The target is GldC, a gliding motility protein from Saprospiraceae. Its binding site follows a strand, with a cluster of aspartates at one end and a largely hydrophobic patch around a tryptophan at the other.

Target sequence: MSTSSEIIVRISLDENKVPNHIEWQASEGGQKHPAESKSVFLSLLDKDTLDTSTLFLWTKECQVAEMDRNVFYALGSMADGYYKATQNTELANEMRRFVQYFGEKTGIIKPEAKI

Starting design, a 76-residue minibinder: NLQPRLLEIQLEWNRFKRDARRRFRRAIENPEHARRFDAALFGAAARILGAPSLEEARARMQELYDRLVAEFEALQ

Predicted complex (target, then binder):
């Protein structure tokens, strides 16, 4: 017997079709109420065509610094996920190096001691 | 600050890519052709997703489609 879990993302658009509200809730993970977010990124590998469909949305209130942090952590998660999925250590390490660089350039993390 | 980004452009771009992979499925069974196909999609994405309107995005997708036909139709 299989079970399912559900993640629902609701996006509200203004009159110009620009996102002005994003909320989400997962059936598991302890959420009692929907959480409000300023941004969402989805990447869906199509089972039939193997094309990757992506959606990247943010509300009008999202600031550059907030997006910098969002992307920094998202890239880090992708590098870790790629390593976990493929065991391609060399390429995963290159991804992590870029994430380090991104974090330093955006000021989220301190530069490495090596100049 | 951040530029607004339309949901519909992204949805249509995703549909365009899926439809194009179906249309040229036989051509891209060859790995070399598949690499060129993927390079064409990768190279066009920023221009299409960054279009100022849905109408402009659709025009840019049509231009890409015409180029894909020109390159891959005969390889099917």
């Amino acid at each position: 017997m299989s079970t399912s879990s559900e993640i629902i993302v609701r996006i509200s658009l203004d009159e110009n079709k620009v996102p002005n509200h994003i909320e989400w809730q997962a059936s598991e993970g302890g959420q009692k109420h929907p959480a409000e977010s300023k941004s969402v990124f989805l990447s869906l590998l199509d089972k039939d065509t193997l094309d990757t469909s992506t959606l990247f949305l943010w509300t009008k209130e999202c600031q550059v610094a907030e997006m910098d942090r969002n992307v920094f952590y998202a890239l880090g998660s992708m590098a870790d996920g790629y390593y976990k999925a493929t065991q391609n250590t060399e390429l995963a390490n290159e991804m992590r190096r870029f994430v380090q660089y991104f974090g330093e350039k955006t000021g989220i993390i301190k530069p490495e001691a090596k100049i | 600050n951040l530029q607004p980004r339309l949901l519909e452009i992204q949805l249509e771009w995703n549909r365009f890519k899926r439809d194009a992979r179906r249309r040229f499925r036989r051509a891209i069974e060859n790995p070399e052709h598949a690499r060129r196909f993927d390079a064409a999609l990768f190279g066009a994405a920023a221009r299409i997703l960054g279009a100022p309107s849905l109408e402009e995005a659709r025009a840019r997708m049509q231009e890409l489609y015409d180029r894909l036909v020109a390159e891959f139709e005969a390889l099917q």

The binder lays its first helix along the strand, while its N-terminal loop reaches the target's Trp58. All structures and effects described here are computed, not measured. Each candidate is made by mutating the best design so far.

The first candidate carries L2W, R5Y and R22K. Binder Leu2 rests against target Trp58, Cys62, Gln63, Val64 and Met67, Arg5 touches target Trp58, and Arg22 pairs with target Asp48. Predicted recognition of the target is poorer than in the starting design. Trp2 moves to target Val18 and Lys60, Tyr5 moves to target Asn16 and Lys17, and Lys22 makes no salt bridge. Either the displaced loop or the lost charge pair could be responsible.

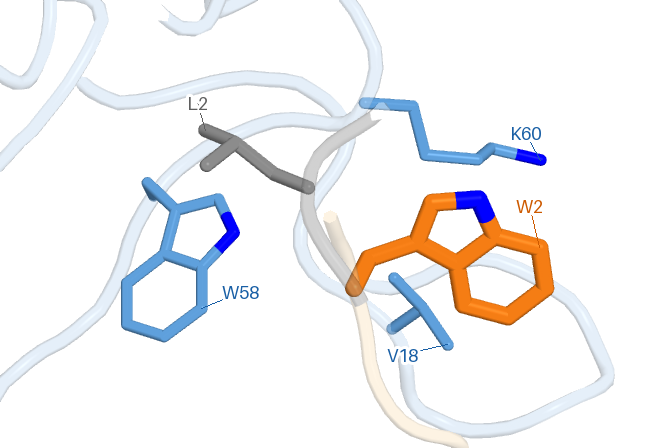
L2W near target Val18, Trp58 and Lys60, with the old binder overlaid on the new pose (old side chain gray, new orange, target residues blue). Each close-up shows one of several predicted models, with close polar atoms joined by dashes; a bond that most other predictions lack is treated as absent in the text.

L7K and R18E alter Leu7, which touches target Leu57, and Arg18, which meets target Asp46, Asp51 and Ser53. Their computed effect on binding is strongly unfavorable. No reliable complex emerges, plausibly because one charge lands on a hydrophobic surface and the other faces like charges.

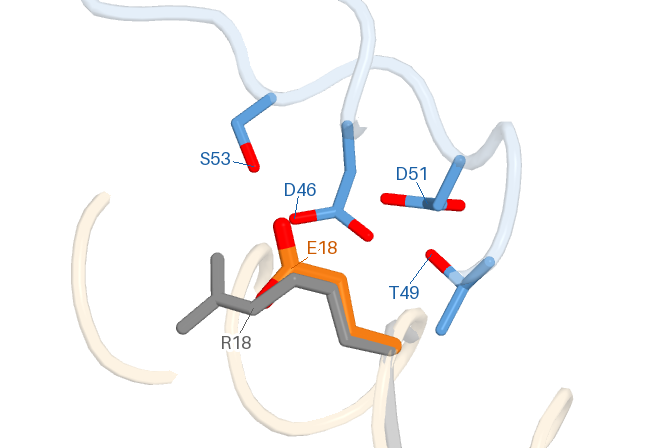
R18E overlaid on the earlier pose, near target Asp46, Asp51 and Ser53.

Q3I and L11V accompany R18Q. Gln3 makes a backbone hydrogen bond to target Trp58, and Leu11 touches target Leu55. The set is predicted to be about affinity-neutral. Ile3 keeps the backbone bond, Val11 only grazes Leu55, and Gln18 preserves the arginine's contacts, suggesting that position 18 can do without a positive charge.

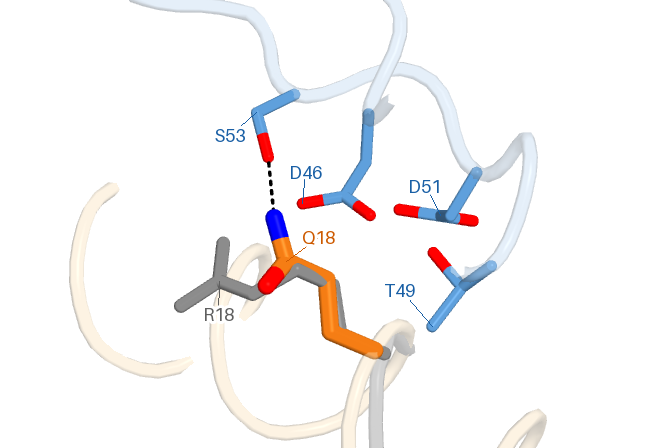
R18Q beside target Asp46, Asp51 and Ser53.

L2A shortens the leucine on the target's Trp58 patch, and Q10L replaces a glutamine that hydrogen-bonds to the backbone of target Phe56. In sum, the prediction is a large setback. The binder cannot be placed with confidence, perhaps because alanine covers less surface and leucine's side chain cannot hydrogen-bond.

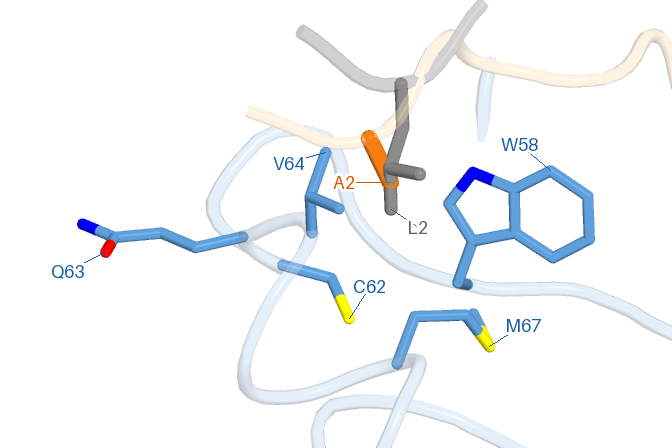
L2A with target Trp58, Cys62, Gln63, Val64 and Met67.

Still working from the starting design, L7Y and R21K change the leucine on target Leu57 and an arginine paired with target Asp51. Predicted recognition improves, and this becomes the best design so far. Tyr7 spans target Leu13, Leu55 and Leu57, while Lys21 retains the salt bridge. The ring's broader coverage is the likelier cause, although neither mutation is tested alone.

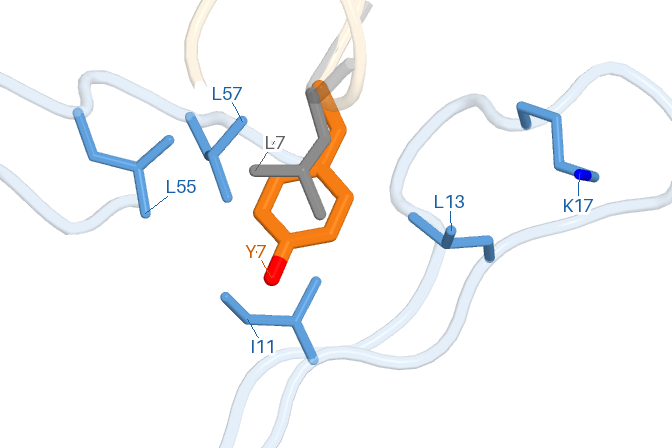
L7Y among target Leu13, Leu55 and Leu57.

K21N and R25Y replace residues that form salt bridges with target Asp51 and Asp48, respectively. The expected effect on binding is strongly unfavorable. No dependable pose is found, and removing two positive charges probably weakens attraction to the aspartate cluster.

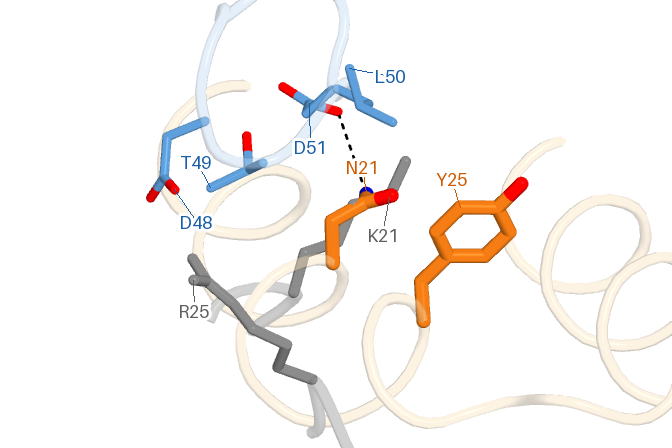
K21N and R25Y near target Asp48, Thr49 and Asp51.

Q10F and N14L replace the amides that bond to the backbone of target Phe56 and Thr54. The pair is predicted to be sharply affinity-reducing. The binding geometry becomes uncertain. Exposed backbone groups on a strand favor polar partners, a role these hydrophobic side chains cannot fill.

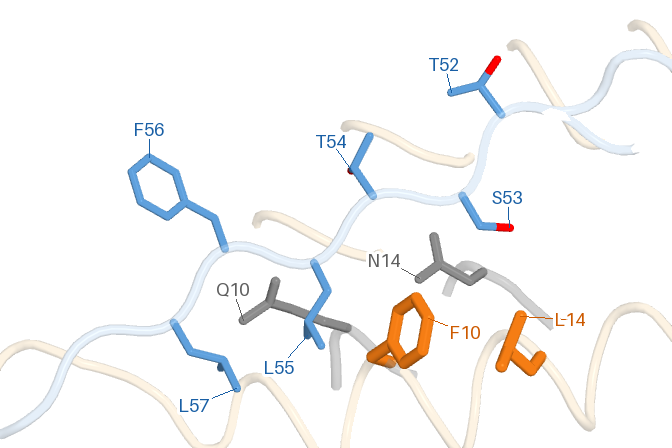
Q10F and N14L along target residues Thr52 to Leu57.

L2M, Y7V and N14F change the residues facing the target's Trp58 patch, its three leucines and its Thr54 backbone, respectively. The computed result is a large setback. With no trustworthy pose to inspect, the loss of the tyrosine ring and of the asparagine's hydrogen bond are both reasonable suspects.

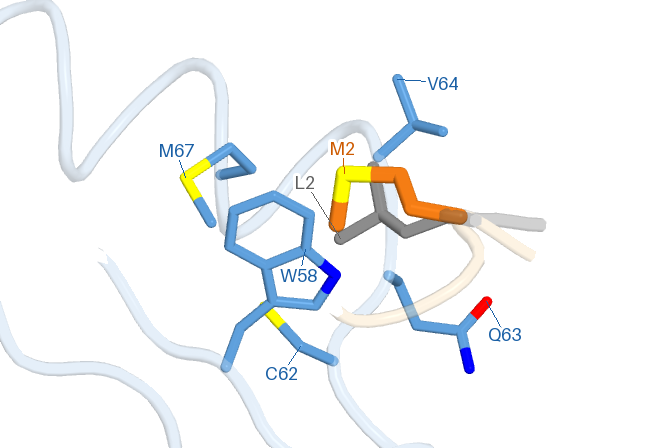
L2M with target Trp58, Val64 and Met67.

Another candidate combines L2Y, Q10Y and R18E, at positions that contact the target's Trp58 patch, Phe56 backbone and Asp46. Modelled recognition is far poorer than in the best design so far. No convincing complex forms, possibly reflecting both bulky rings and repulsion between acids.

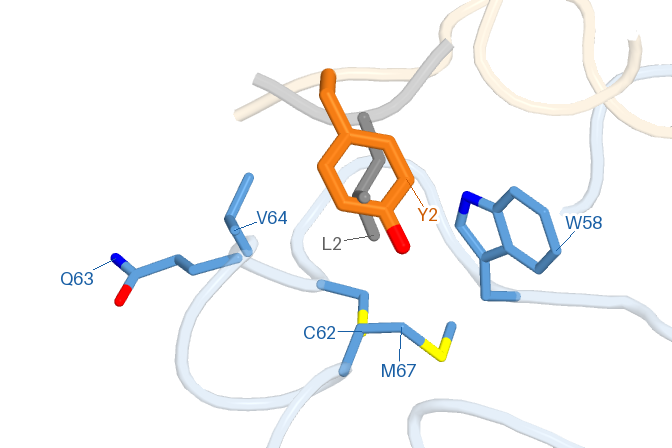
L2Y with target Trp58, Val64 and Met67.

N1S, L2Q and I28L alter an asparagine that brushes target Gln63 and Val64, the leucine beside it, and an isoleucine without lasting target contact. The predicted effect is roughly neutral, and the mutations are not kept. Gln2 touches target Pro19 and Trp58 and hydrogen-bonds to the latter's backbone, which may offset the lost leucine packing.

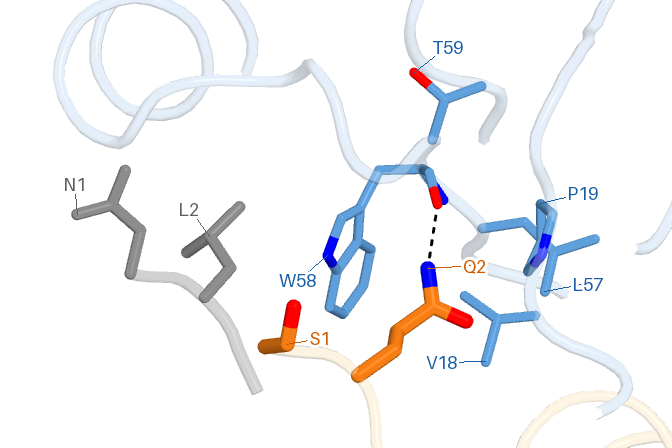
L2Q and N1S near target Pro19 and Trp58, with the old binder overlaid on the new pose.

Y7W and N14H enlarge the residues on the target's three leucines and its Thr54 backbone. Together they are computed to be strongly affinity-reducing. The binder finds no clear placement, which suggests that aromatic or polar character is not enough if the shape changes.

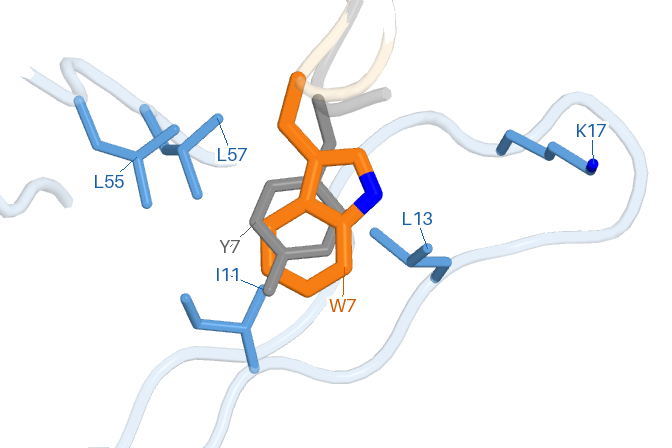
Y7W among target Leu13, Leu55 and Leu57.

N1S returns with A57L. Asn1 only skims the target, and Ala57, in the binder's third helix, has no regular contact with it. The prediction is a setback. Neither new residue engages the target, so the contacts do not explain this result.

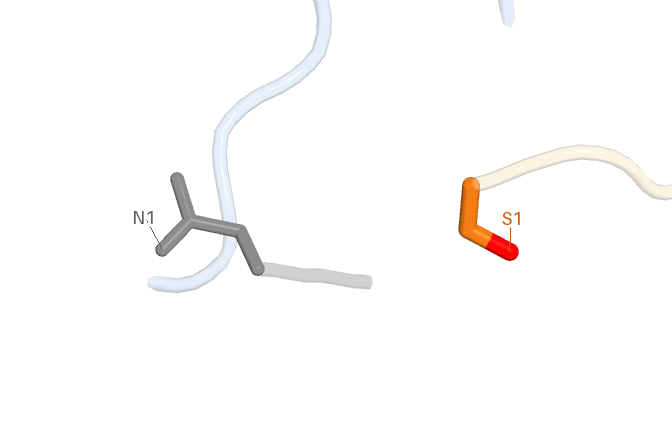
N1S with the old binder overlaid on the new pose and no target residue near enough to draw.

L6A and R22F replace a loop leucine that grazes target Asn16 and an arginine that meets target Asp48 and Thr49. Predicted recognition is far poorer. Neither replacement holds a contact, and binder Lys17 also loses its salt bridge to target Asp51. Weakened charge pairing is the likely cause.

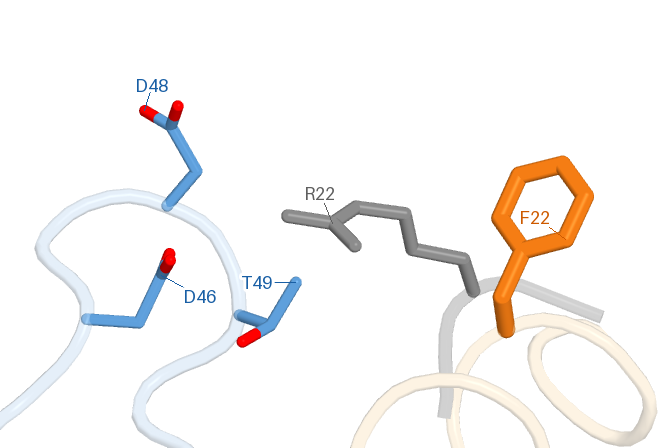
R22F near target Asp46, Asp48 and Thr49.

E8D shortens a glutamate paired with target Lys17, while R18E reverses the charge beside target Asp46. The computed effect on binding is strongly unfavorable. Asp8 keeps contact but loses its salt bridge, Glu18 sits close to Asp46, and binder Arg25 loses its bridge to target Asp48. Repulsion would fit both the poor showing of every Glu18 candidate and the tolerance of glutamine.

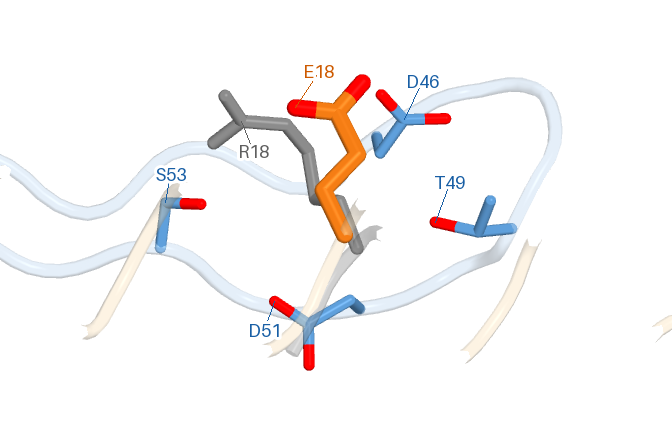
R18E beside target Asp46, Asp51 and Ser53.

L2M and I28L revisit the leucine on the target's Trp58 patch and the isoleucine outside the interface. The pair is predicted to be affinity-enhancing and is carried forward. Met2 lies against target Pro19, Leu57 and Trp58, and binder Arg5 shifts to target Asn16 and Lys17. Since Leu28 makes no persistent contact, flexible methionine seems the likelier contributor. Its earlier setback may have come from the accompanying mutations.

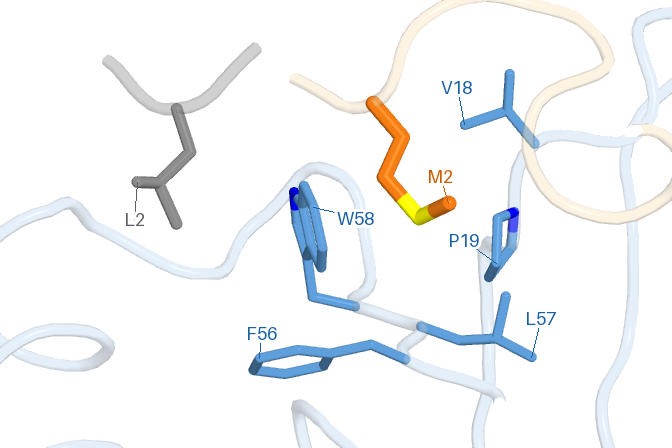
L2M near target Pro19, Leu57 and Trp58, with the old binder overlaid on the new pose.

P4M, R5F and L6Q alter the loop, where Pro4 now touches target Asn16, Arg5 meets target Asn16 and Lys17, and Leu6 brushes target Trp58. The computed result is an improvement, and all three are kept. Met4 takes over target Pro19, Leu57 and Trp58, while Met2 settles on the patch that Leu2 once covered. Phe5 and Gln6 make no sustained contact, so the gain plausibly comes from two methionines covering adjacent surfaces.

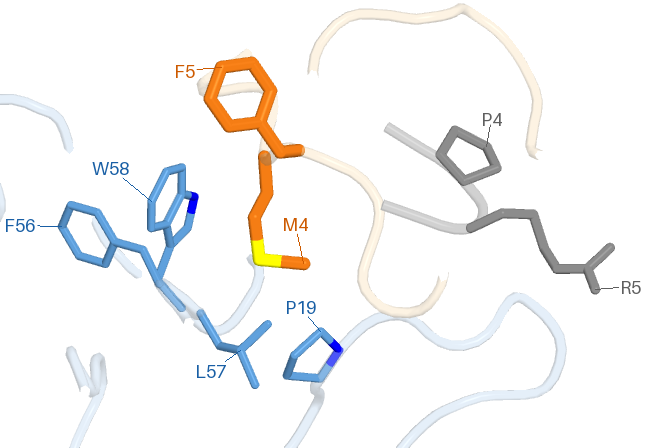
P4M and R5F near target Pro19, Leu57 and Trp58, with the old binder overlaid on the new pose.

This candidate is the best overall. It carries L2M, P4M, R5F, L6Q, L7Y, R21K and I28L, has a confidently modelled interface, and is predicted to bind far better than the starting design.

Final sequence: NMQMFQYEIQLEWNRFKRDAKRRFRRALENPEHARRFDAALFGAAARILGAPSLEEARARMQELYDRLVAEFEALQ

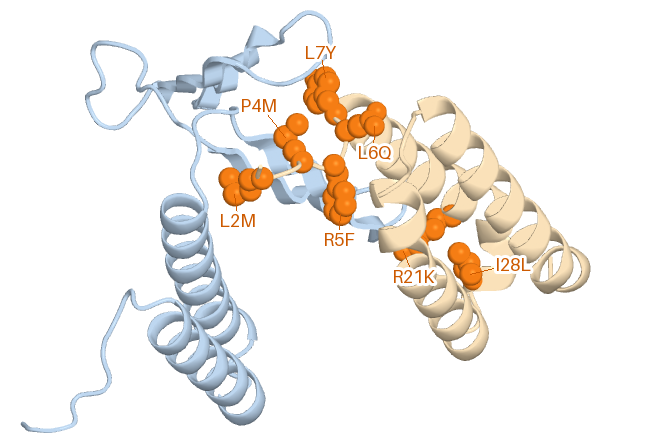
The final complex, with the target pale blue, the binder pale orange and the side chains that differ from the start as orange spheres.

The predictions favor a binder that matches three zones of this target. At the hydrophobic end, they favor flexible nonpolar side chains, here methionines, at binder positions 2 and 4 around target Trp58, and tyrosine at position 7 across target Leu13, Leu55 and Leu57. Along the strand, they favor keeping binder Gln10 and Asn14 as hydrogen-bond partners for the target backbone. At the acidic end, they favor positive side chains at binder positions 17, 21, 22 and 25, with arginine or glutamine at 18. Binder Glu8 adds a salt bridge to the target's Lys17.

The changes to avoid are an acid at position 18, loss of the salt bridges, hydrophobic or ring-bearing replacements at 10 and 14, lysine, valine or tryptophan at 7, and alanine or an aromatic residue at 2. Because every candidate combines mutations, these preferences are inferences from the predictions as a whole.